# Refining an antibody Fv against ribosomal protein mL49

The target is large ribosomal subunit protein mL49 from the Colletotrichum gloeosporioides species complex: MNCTTLRTAFARPATFLPRSAILPTVRFSSTATPVSKPYLINLTASNSFPVYRDDKAAGSSKRTVIKKIEGDRKALITDVSAALKVPKENFRINPVTQHVEIKGHHTTEIKEFLATTFGNPKIAKTTPTEVKA

The starting Fv, numbered sequentially along each chain, is: VH: QVQLVQSGAEVKKPGASVKVSCKGSGYTFTSGVIHWVRQAPGQRLEWIGEILVSLGLPKYNQKFKGRVTLTVDISASTAYMELSSLRSEDTAVYYCARATNDYDAPFALDIWGQGTLVTVSS VL: DVVMTQSPLSLPVTPGEPASISCRSSQSLVSSFYNNYLNWYLQKPGQSPQLLIYGVSNRASGVPDRFSGSGSGTDFTLKISRVEAEDVGVYYCMQEGKNSSTFGQGTKVEIK

Predicted complex (target, then binder):
């Protein structure tokens, strides 16, 4: 008889398993913004952010390159530009590779920005950036 | 037109906290940074910190780290500064100001709020 | 942190005279790959600060051409070619760095 109370378990098929926590429904309120970005940076096989020096013209043209970008590259540029206080005119999106290129050497600062934004991949193996499974 | 409108004056006792709001309008609120600056009576401008709006990512003057919290509510186009453990020397006008990374005046504080007087007295 | 030092701290002027305000930083503010921005603000009596000069030498919109900024490295100067009564107030230089920002002490310009 009292399955009623307990059996709320039956078929409480919270088996609608959200892909990860029922975010779209439960916490999507008009006042709460999820912690998400319109872009994502995938890690290398060695669990590092893919940010490299990429000097051109035999080293006379100093550049930094961000690779493995998914999503809105212009939003990434806006955030990196503001975080590092580097003008947007120093950025470009390579039309062939779709990488983001920045004049000058900013590898350390960009990695710090990404670690702050997505979590440091070297410190925690279970950080949200790394743990998708 | 671009403007920043701050919450009204506050009177607090020592040890309390205060939270000042700064509502932006007339521009893309997420396109830059909100700075917080204070000025005690007859004193210089003093930088408190800044917050990168799109990420809610603050940077603080070391002097205030541990007592100040900067936050944003993007859906309300509003930034907040909360200062805790108030002392009489925290009596000041508190300003918010925006900086954008657009090509015109990049990173300059081109628009300022009207200021919020916070008085701390026993 | 970068310390910004203004000189003089008080500047009484006669209308029509030139004025010059120095701002020095404890570290170089300009490099080809990382920019600390040097800006000037004017706070007129009873008002919020307003942007006067950005990026060392660029006048903000609506700023008269009697105002000019110059400098590089650690030494920066704001000049007013002919001071007018409406120019009274406190002038601040400010550096806007990657991790922190700093104002100078201010220079009070007043008519005497």
């Amino acid at each position: 008889m009292n399955c009623t109370t307990l059996r709320t378990a039956f078929a409480r098929p919270a088996t609608f398993l959200p892909r990860s926590a029922i975010l779209p429904t439960v916490r999507f309120s008009s006042t709460a913004t999820p912690v998400s970005k319109p872009y994502l940076i995938n890690l290398t096989a060695s669990n590092s952010f893919p940010v490299y020096r990429d000097d051109k013209a035999a080293g006379s043209s100093k550049r930094t390159v961000i690779k493995k970008i998914e999503g809105d590259r212009k939003a990434l540029i806006t955030d990196v530009s503001a975080a590092l206080k580097v003008p947007k005119e120093n950025f470009r999106i390579n039309p062939v590779t779709q990488h983001v290129e920045i004049k000058g050497h900013h590898t350390t600062e960009i990695k710090e920005f990404l670690a702050t934004t997505f979590g440091n991949p070297k410190i925690a193996k279970t950080t949200p950036t790394e743990v998708k499974a | 037109q671009v403007q920043l409108v701050q919450s009204g004056a506050e009177v607090k006792k020592p040890g309390a906290s205060v939270k000042v709001s700064c509502k932006g309008s007339g521009y893309t609120f997420t396109s830059g940074v909100i700075h917080w600056v204070r000025q005690a009576p007859g004193q210089r401008l003093e930088w408190i910190g800044e917050i990168l709006v799109s990420l809610g990512l603050p940077k603080y003057n070391q002097k205030f780290k541990g007592r100040v919290t900067l936050t944003v509510d993007i859906s309300a186009s509003t930034a907040y500064m909360e200062l805790s453990s108030l002392r009489s020397e925290d009596t000041a006008v508190y300003y918010c100001a925006r900086a954008t990374n657009d090509y015109d005046a990049p990173f300059a504080l081109d628009i300022w709020g009207q200021g919020t007087l916070v008085t701390v007295s026993s | 942190d970068v310390v910004m030092t203004q000189s003089p701290l008080s500047l009484p002027v006669t209308p029509g005279e030139p004025a010059s305000i120095s701002c020095r930083s404890s570290q170089s503010l300009v490099s080809s790959f990382y920019n600390n921005y040097l800006n000037w603000y004017l706070q007129k009596p009873g008002q919020s600060p307003q942007l006067l000069i950005y990026g060392v030498s660029n006048r903000a919109s609506g700023v008269p051409d009697r105002f000019s900024g110059s400098g590089s490295g650690t030494d920066f100067t704001l000049k007013i070619s002919r001071v007018e009564a409406e120019d009274v107030g406190v002038y601040y230089c400010m550096q806007e760095g990657k991790n922190s920002s700093t104002f100078g002490q201010g220079t009070k310009v007043e008519i005497k």

Every structure and binding effect described here is computed, not measured.

## Round 1

What does heavy L55K do to binding? It is predicted to impair binding severely. Heavy L55, in CDR-H2, nestles against target K37, D79, F113 and T117, but with lysine there the antibody finds no reliable placement. This partly hydrophobic site probably suits leucine better than a positive charge near target K37. The starting sequence remains the working design.

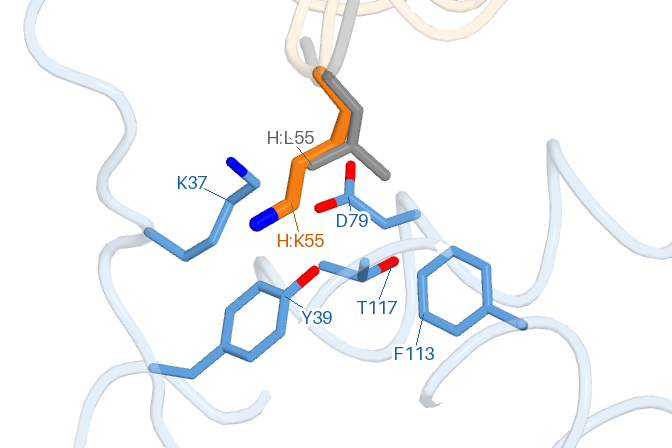
Heavy L55K is laid onto the earlier pose, with the old side chain gray, the new one orange, and target K37, Y39, D79, F113 and T117 blue. Throughout, dashed lines are the polar contacts of just the one model drawn; a bond that most other predictions lack is treated as absent in the text.

## Round 2

Is binding increased, decreased or unchanged by heavy L55N with light K98N? Sharply decreased, in the prediction, so neither is kept. Asparagine replaces both the well-packed leucine and a CDR-L3 lysine that rests on target L84 and E109, and no trustworthy pose emerges. Another polar residue at heavy 55 may repeat the previous problem, though the substitutions cannot be separated.

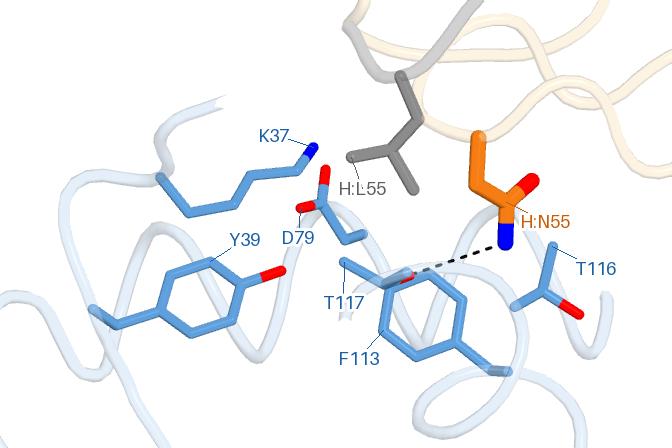
Heavy L55N is shown among target K37, D79, F113 and T117.

## Round 3

Would heavy K59Y with heavy N101T be a gain or a loss? Neither, as modelled, and the working design stands. In CDR-H2, tyrosine trades the lysine's hydrogen bond to the target A83 backbone for a faint touch. In CDR-H3, threonine gives up hydrogen bonds to target S81 and the T78 backbone, and lies against S81, A82 and K88. The pose shifts, and new contacts may offset those lost.

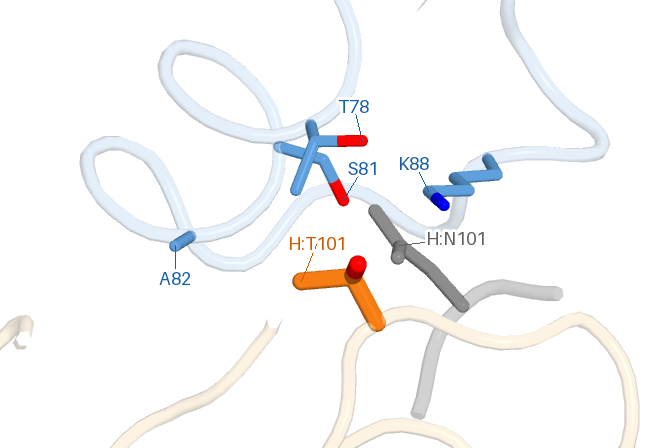
Heavy N101T appears beside target T78, S81, A82 and K88.

## Round 4

How does light E96Q affect binding? It leaves predicted binding about the same and is set aside. This CDR-L3 glutamate only grazes target K85, and glutamine makes no lasting contact. The negative charge seems to contribute little in this design.

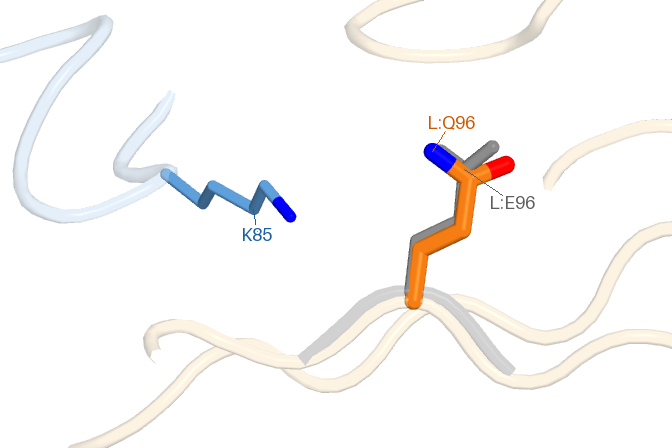
Light E96Q is shown near target K85, with the old binder laid onto the new pose.

## Round 5

Does binding rise, fall or hold with heavy H35A and heavy L57F? It is expected to fall, so both are dropped. Alanine removes a marginal CDR-H1 contact with target K85, while phenylalanine in CDR-H2 leans on target T116 as leucine does. Light F33 even gains a contact with target K103, so the contacts offer no clear explanation.

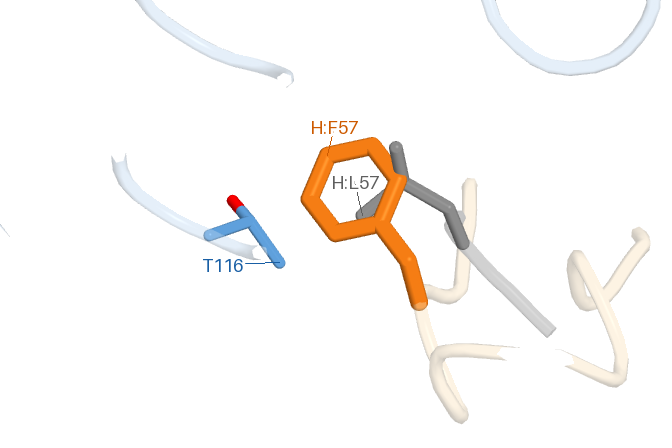
Heavy L57F sits next to target T116.

## Round 6

Would heavy N101L with light K98H be a gain or a loss? A large predicted loss, leaving the working design as it is. Leucine cannot make asparagine's side-chain hydrogen bonds near target T78 and S81, and histidine is shorter and less often charged than the lysine beside target E109. With no dependable pose, neither substitution can be singled out.

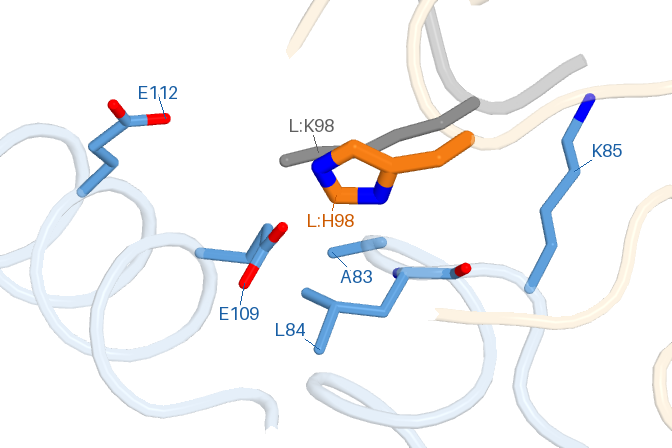
Light K98H is drawn with target A83, L84, K85, E109 and E112.

## Round 7

What do heavy N101P, heavy F107R and light E96D do together? They greatly impair computed binding, and the set is discarded. Heavy F107, in CDR-H3, covers target S81, K85, V86 and P87, so arginine would replace a broad ring with positive charge near a lysine. That is a plausible cause, but proline also removes hydrogen bonding, aspartate shortens an acid near target K85, and there is no reliable pose to inspect.

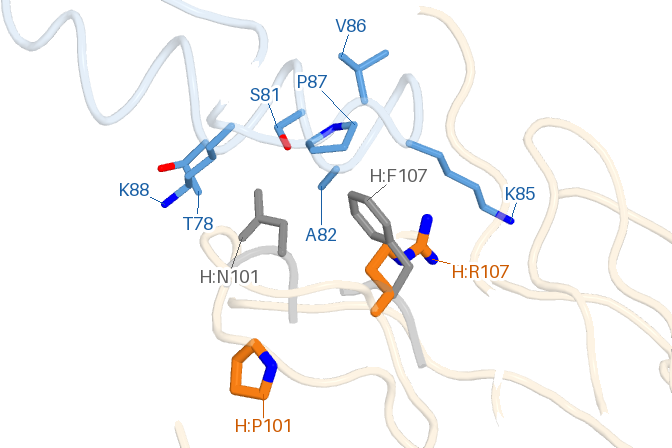
Heavy F107R and N101P appear with target T78, S81, K85, V86, P87 and K88.

## Round 8

Is binding increased, decreased or unchanged by heavy N101P alone? Predicted binding is increased, and proline joins the working design. It gives up the hydrogen bonds to target T78 and S81 and fits against S81, A82 and K88. Threonine makes those same contacts in round 3, alongside another substitution, without a net gain, so proline may help by stiffening the loop. Round 7's loss evidently involves its other substitutions.

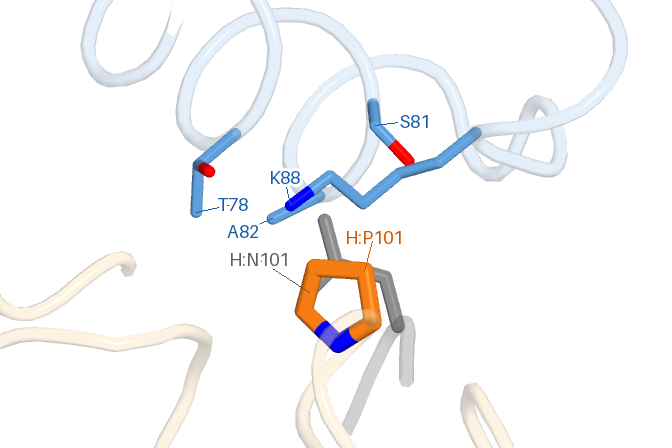
Heavy N101P is shown with target T78, S81, A82 and K88.

## Round 9

Would light G97S be a gain or a loss? Neither, by prediction, so glycine stays. Its backbone hydrogen bond from CDR-L3 to target K85 gives way to a glancing contact, suggesting that this bond is dispensable.

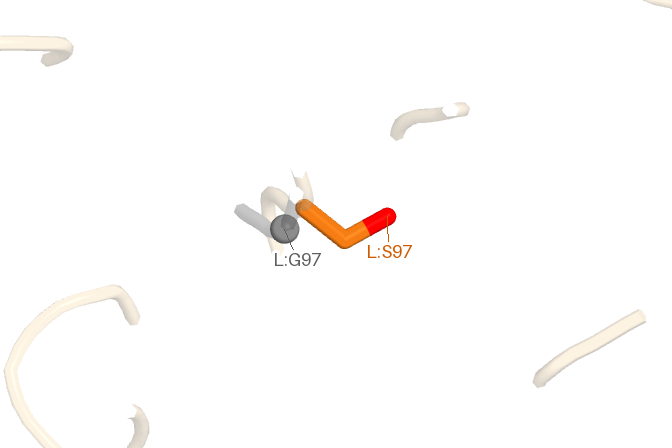
Light G97S is shown with no target residue close enough to draw.

## Round 10

What does heavy L52F do to binding? It impairs modelled binding and is not kept. This CDR-H2 leucine only brushes target D79, A82, A83 and F113, whereas phenylalanine presses against them. Although new contacts form elsewhere, heavy S54 loses its hydrogen bond to target D79, heavy K59 its bond to target A83, and heavy L55 its contact with target K37. The larger ring probably displaces its neighbours.

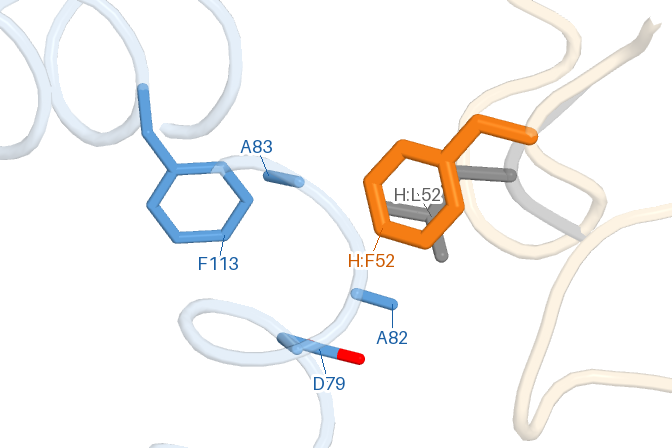
Heavy L52F appears among target D79, A82, A83 and F113.

## Round 11

Does binding rise, fall or hold with heavy L57I and light Y37L? It is predicted to rise, and both enter the working design. Isoleucine keeps the contact with target T116. In CDR-L1, a tyrosine that by now only skims target K85 and P87 becomes a leucine seated against K85, perhaps along the lysine's hydrocarbon stem. Either substitution could supply the benefit.

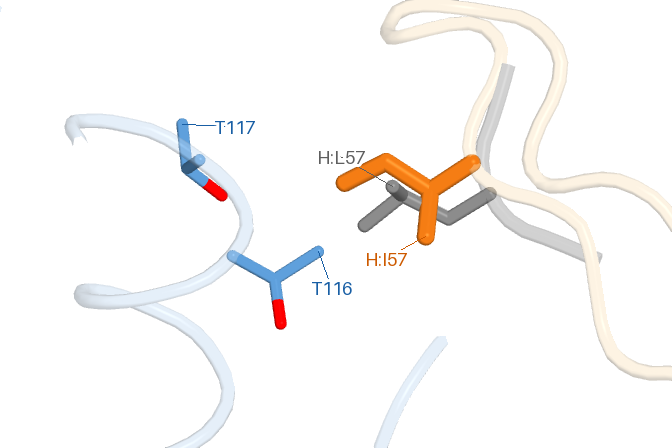
Heavy L57I is drawn beside target T116 and T117.

## Round 12

Would heavy I57P be a gain or a loss? A large computed loss, so isoleucine stays. Proline still meets target T116, but the pose moves and heavy L55 comes away from target K37, F113 and T117. New contacts from heavy L52 and S54 apparently cannot compensate. Proline may bend CDR-H2 out of the shape that seats heavy L55.

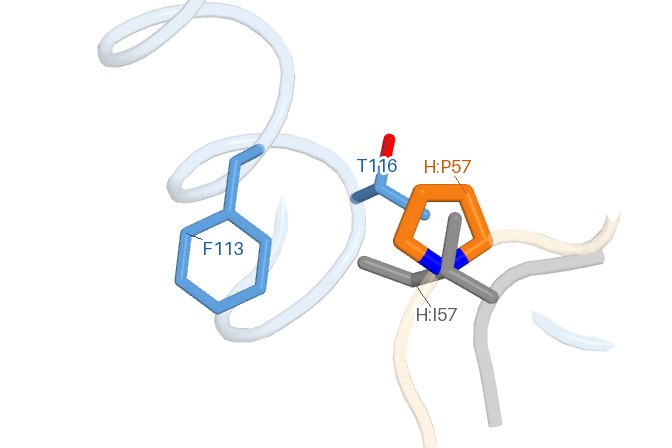
Heavy I57P is shown with target F113 and T116, with the old binder laid onto the new pose.

## Round 13

How does light S32T affect binding? It leaves expected binding essentially unchanged and is not adopted. This CDR-L1 serine scarcely reaches target H106, and threonine holds no stable contact, as might be expected at the rim of an interface.

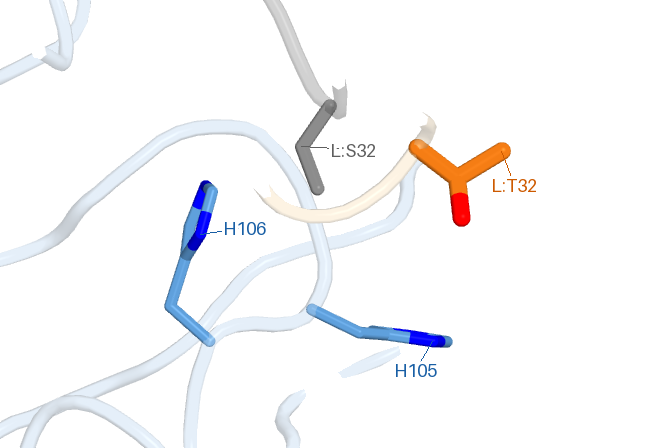
Light S32T appears near target H105 and H106.

## Round 14

Is binding increased, decreased or unchanged by heavy G32A, heavy V33L and light L37T? Decreased, as modelled, so none is kept. The CDR-H1 residues start with faint contacts to target A82 and gain no firm ones, while threonine loses leucine's packing against target K85. Despite some new packing in CDR-H2, its hydrogen bonds to target D79 and A83 disappear. Any of these losses could contribute.

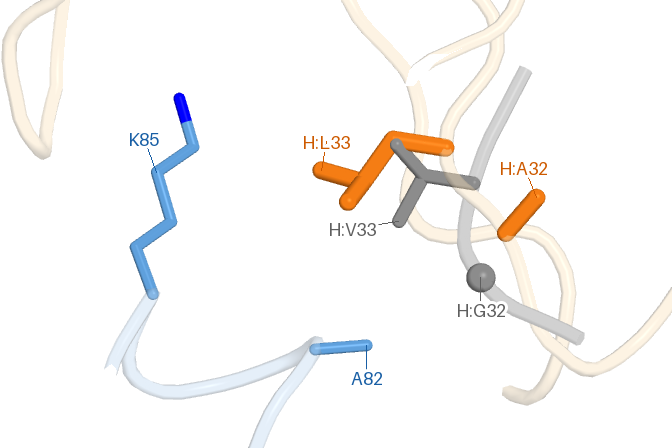
Heavy V33L and G32A are shown with target A82 and K85.

## Round 15

Would heavy S31Y, light G97S and light K98L be a gain or a loss? A predicted gain, and all three join the working design. In CDR-H1, serine hardly reaches target T78, whereas tyrosine lies against it and hydrogen-bonds to target K88. Light L98 exchanges the lysine's salt bridge with target E109 for hydrophobic contact with target L84, and light 97 stays marginal.

Heavy D102 loses a salt bridge to target K88, and heavy P101 a contact with target S81. Since light G97S is neutral in round 9, the tyrosine, the leucine or both probably outweigh these costs.

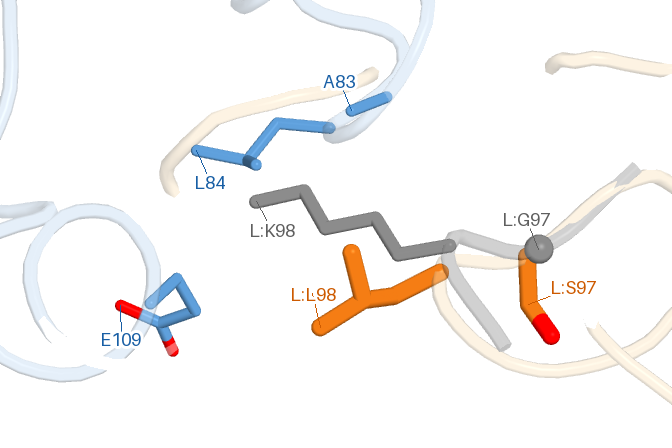
Light K98L and G97S appear with target A83, L84 and E109, with the old binder laid onto the new pose.

## Round 16

What do heavy Y31S, heavy F107Y and light F33Y do to binding? They impair it in the prediction, and the working design stands. Serine surrenders the packing on target T78 and the hydrogen bond to K88. Heavy Y107 hydrogen-bonds to target S81 and V86 but stops packing against V86 and P87. Light Y33, in CDR-L1, moves from target H106 to N90, K103 and G104, and heavy D102 regains its salt bridge. The added polar contacts may not repay the lost packing, though no single cause is isolated.

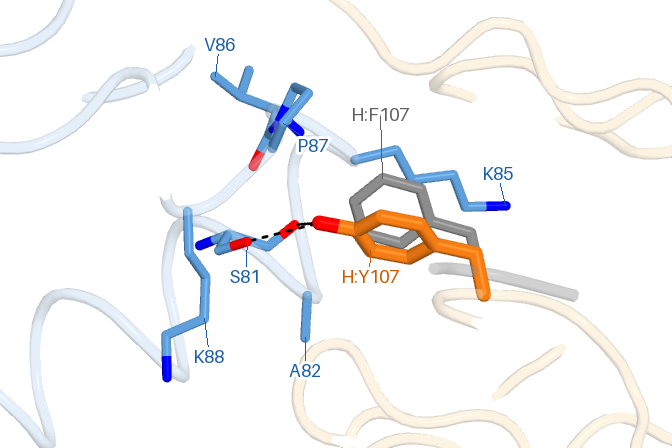
Heavy F107Y is drawn with target S81, K85, V86 and P87.

## Round 17

Does binding rise, fall or hold with heavy V33W, L52V and K59M? It is computed to fall steeply, and all are rejected. Tryptophan adds bulk near target A82, valine shortens a side chain resting on target D79, and methionine cannot donate lysine's hydrogen bond to the target A83 backbone. Crowding and lost contacts are both possible, but no convincing pose is available to distinguish them.

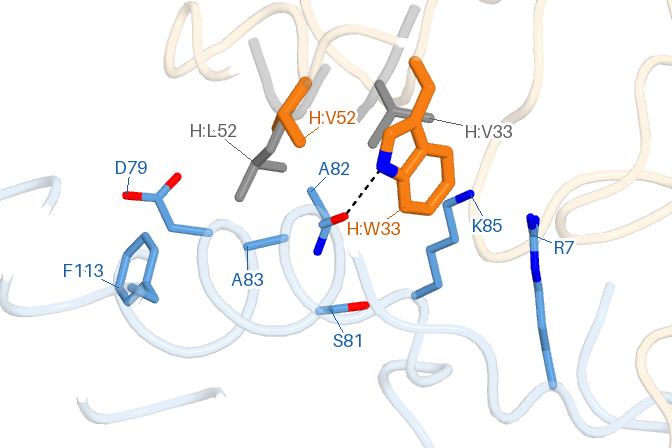
Heavy L52V and V33W are shown with target D79, A82, A83, K85 and F113.

## What this target asks of a binder

The best design carries heavy S31Y, L57I and N101P with light Y37L, G97S and K98L. It has a confidently modelled interface and is predicted to bind far better than the start.

Its sequence is: VH: QVQLVQSGAEVKKPGASVKVSCKGSGYTFTYGVIHWVRQAPGQRLEWIGEILVSLGIPKYNQKFKGRVTLTVDISASTAYMELSSLRSEDTAVYYCARATPDYDAPFALDIWGQGTLVTVSS VL: DVVMTQSPLSLPVTPGEPASISCRSSQSLVSSFYNNLLNWYLQKPGQSPQLLIYGVSNRASGVPDRFSGSGSGTDFTLKISRVEAEDVGVYYCMQESLNSSTFGQGTKVEIK

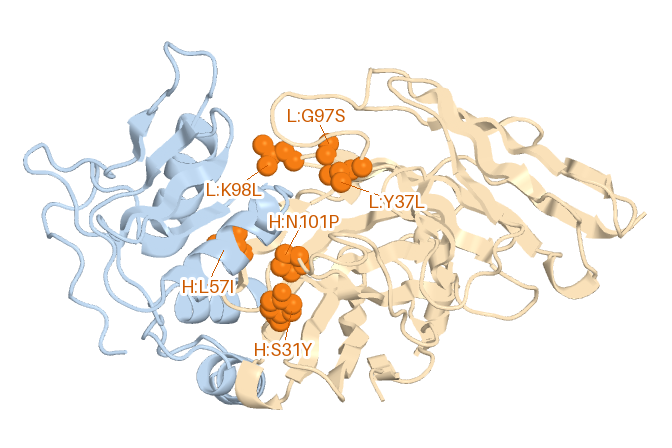
The final complex shows the target in pale blue and the binder in pale orange, with side chains that differ from the start as orange spheres.

The predictions favor aliphatic side chains in CDR-H2: leucine at heavy 55 against target K37, D79, F113 and T117, and isoleucine at heavy 57 against target T116. Beside them, leucine at heavy 52 appears to leave room for heavy S54 and K59 to hydrogen-bond to target D79 and the A83 backbone.

Around target K85, the favored design pairs charge with packing. Heavy E50 and light E96 form salt bridges to it, although the latter acid is replaceable when tested earlier. Light L37 and heavy F107 flank the lysine, with the phenylalanine extending over target V86 and P87. Proline at heavy 101, against target K88, is the only substitution with a predicted benefit shown on its own. Tyrosine at heavy 31, reaching target T78 and K88, and leucine at light 98, on target L84, are favored as part of a group.

The predictions argue against lysine at heavy 55, phenylalanine at heavy 52 and proline at heavy 57. Less directly, they discourage asparagine at heavy 55, larger residues at heavy 33 and more polar replacements for heavy F107. Overall, they favor well-fitted nonpolar packing that preserves the seating of CDR-H2 over simply adding bulk or hydrogen bonds.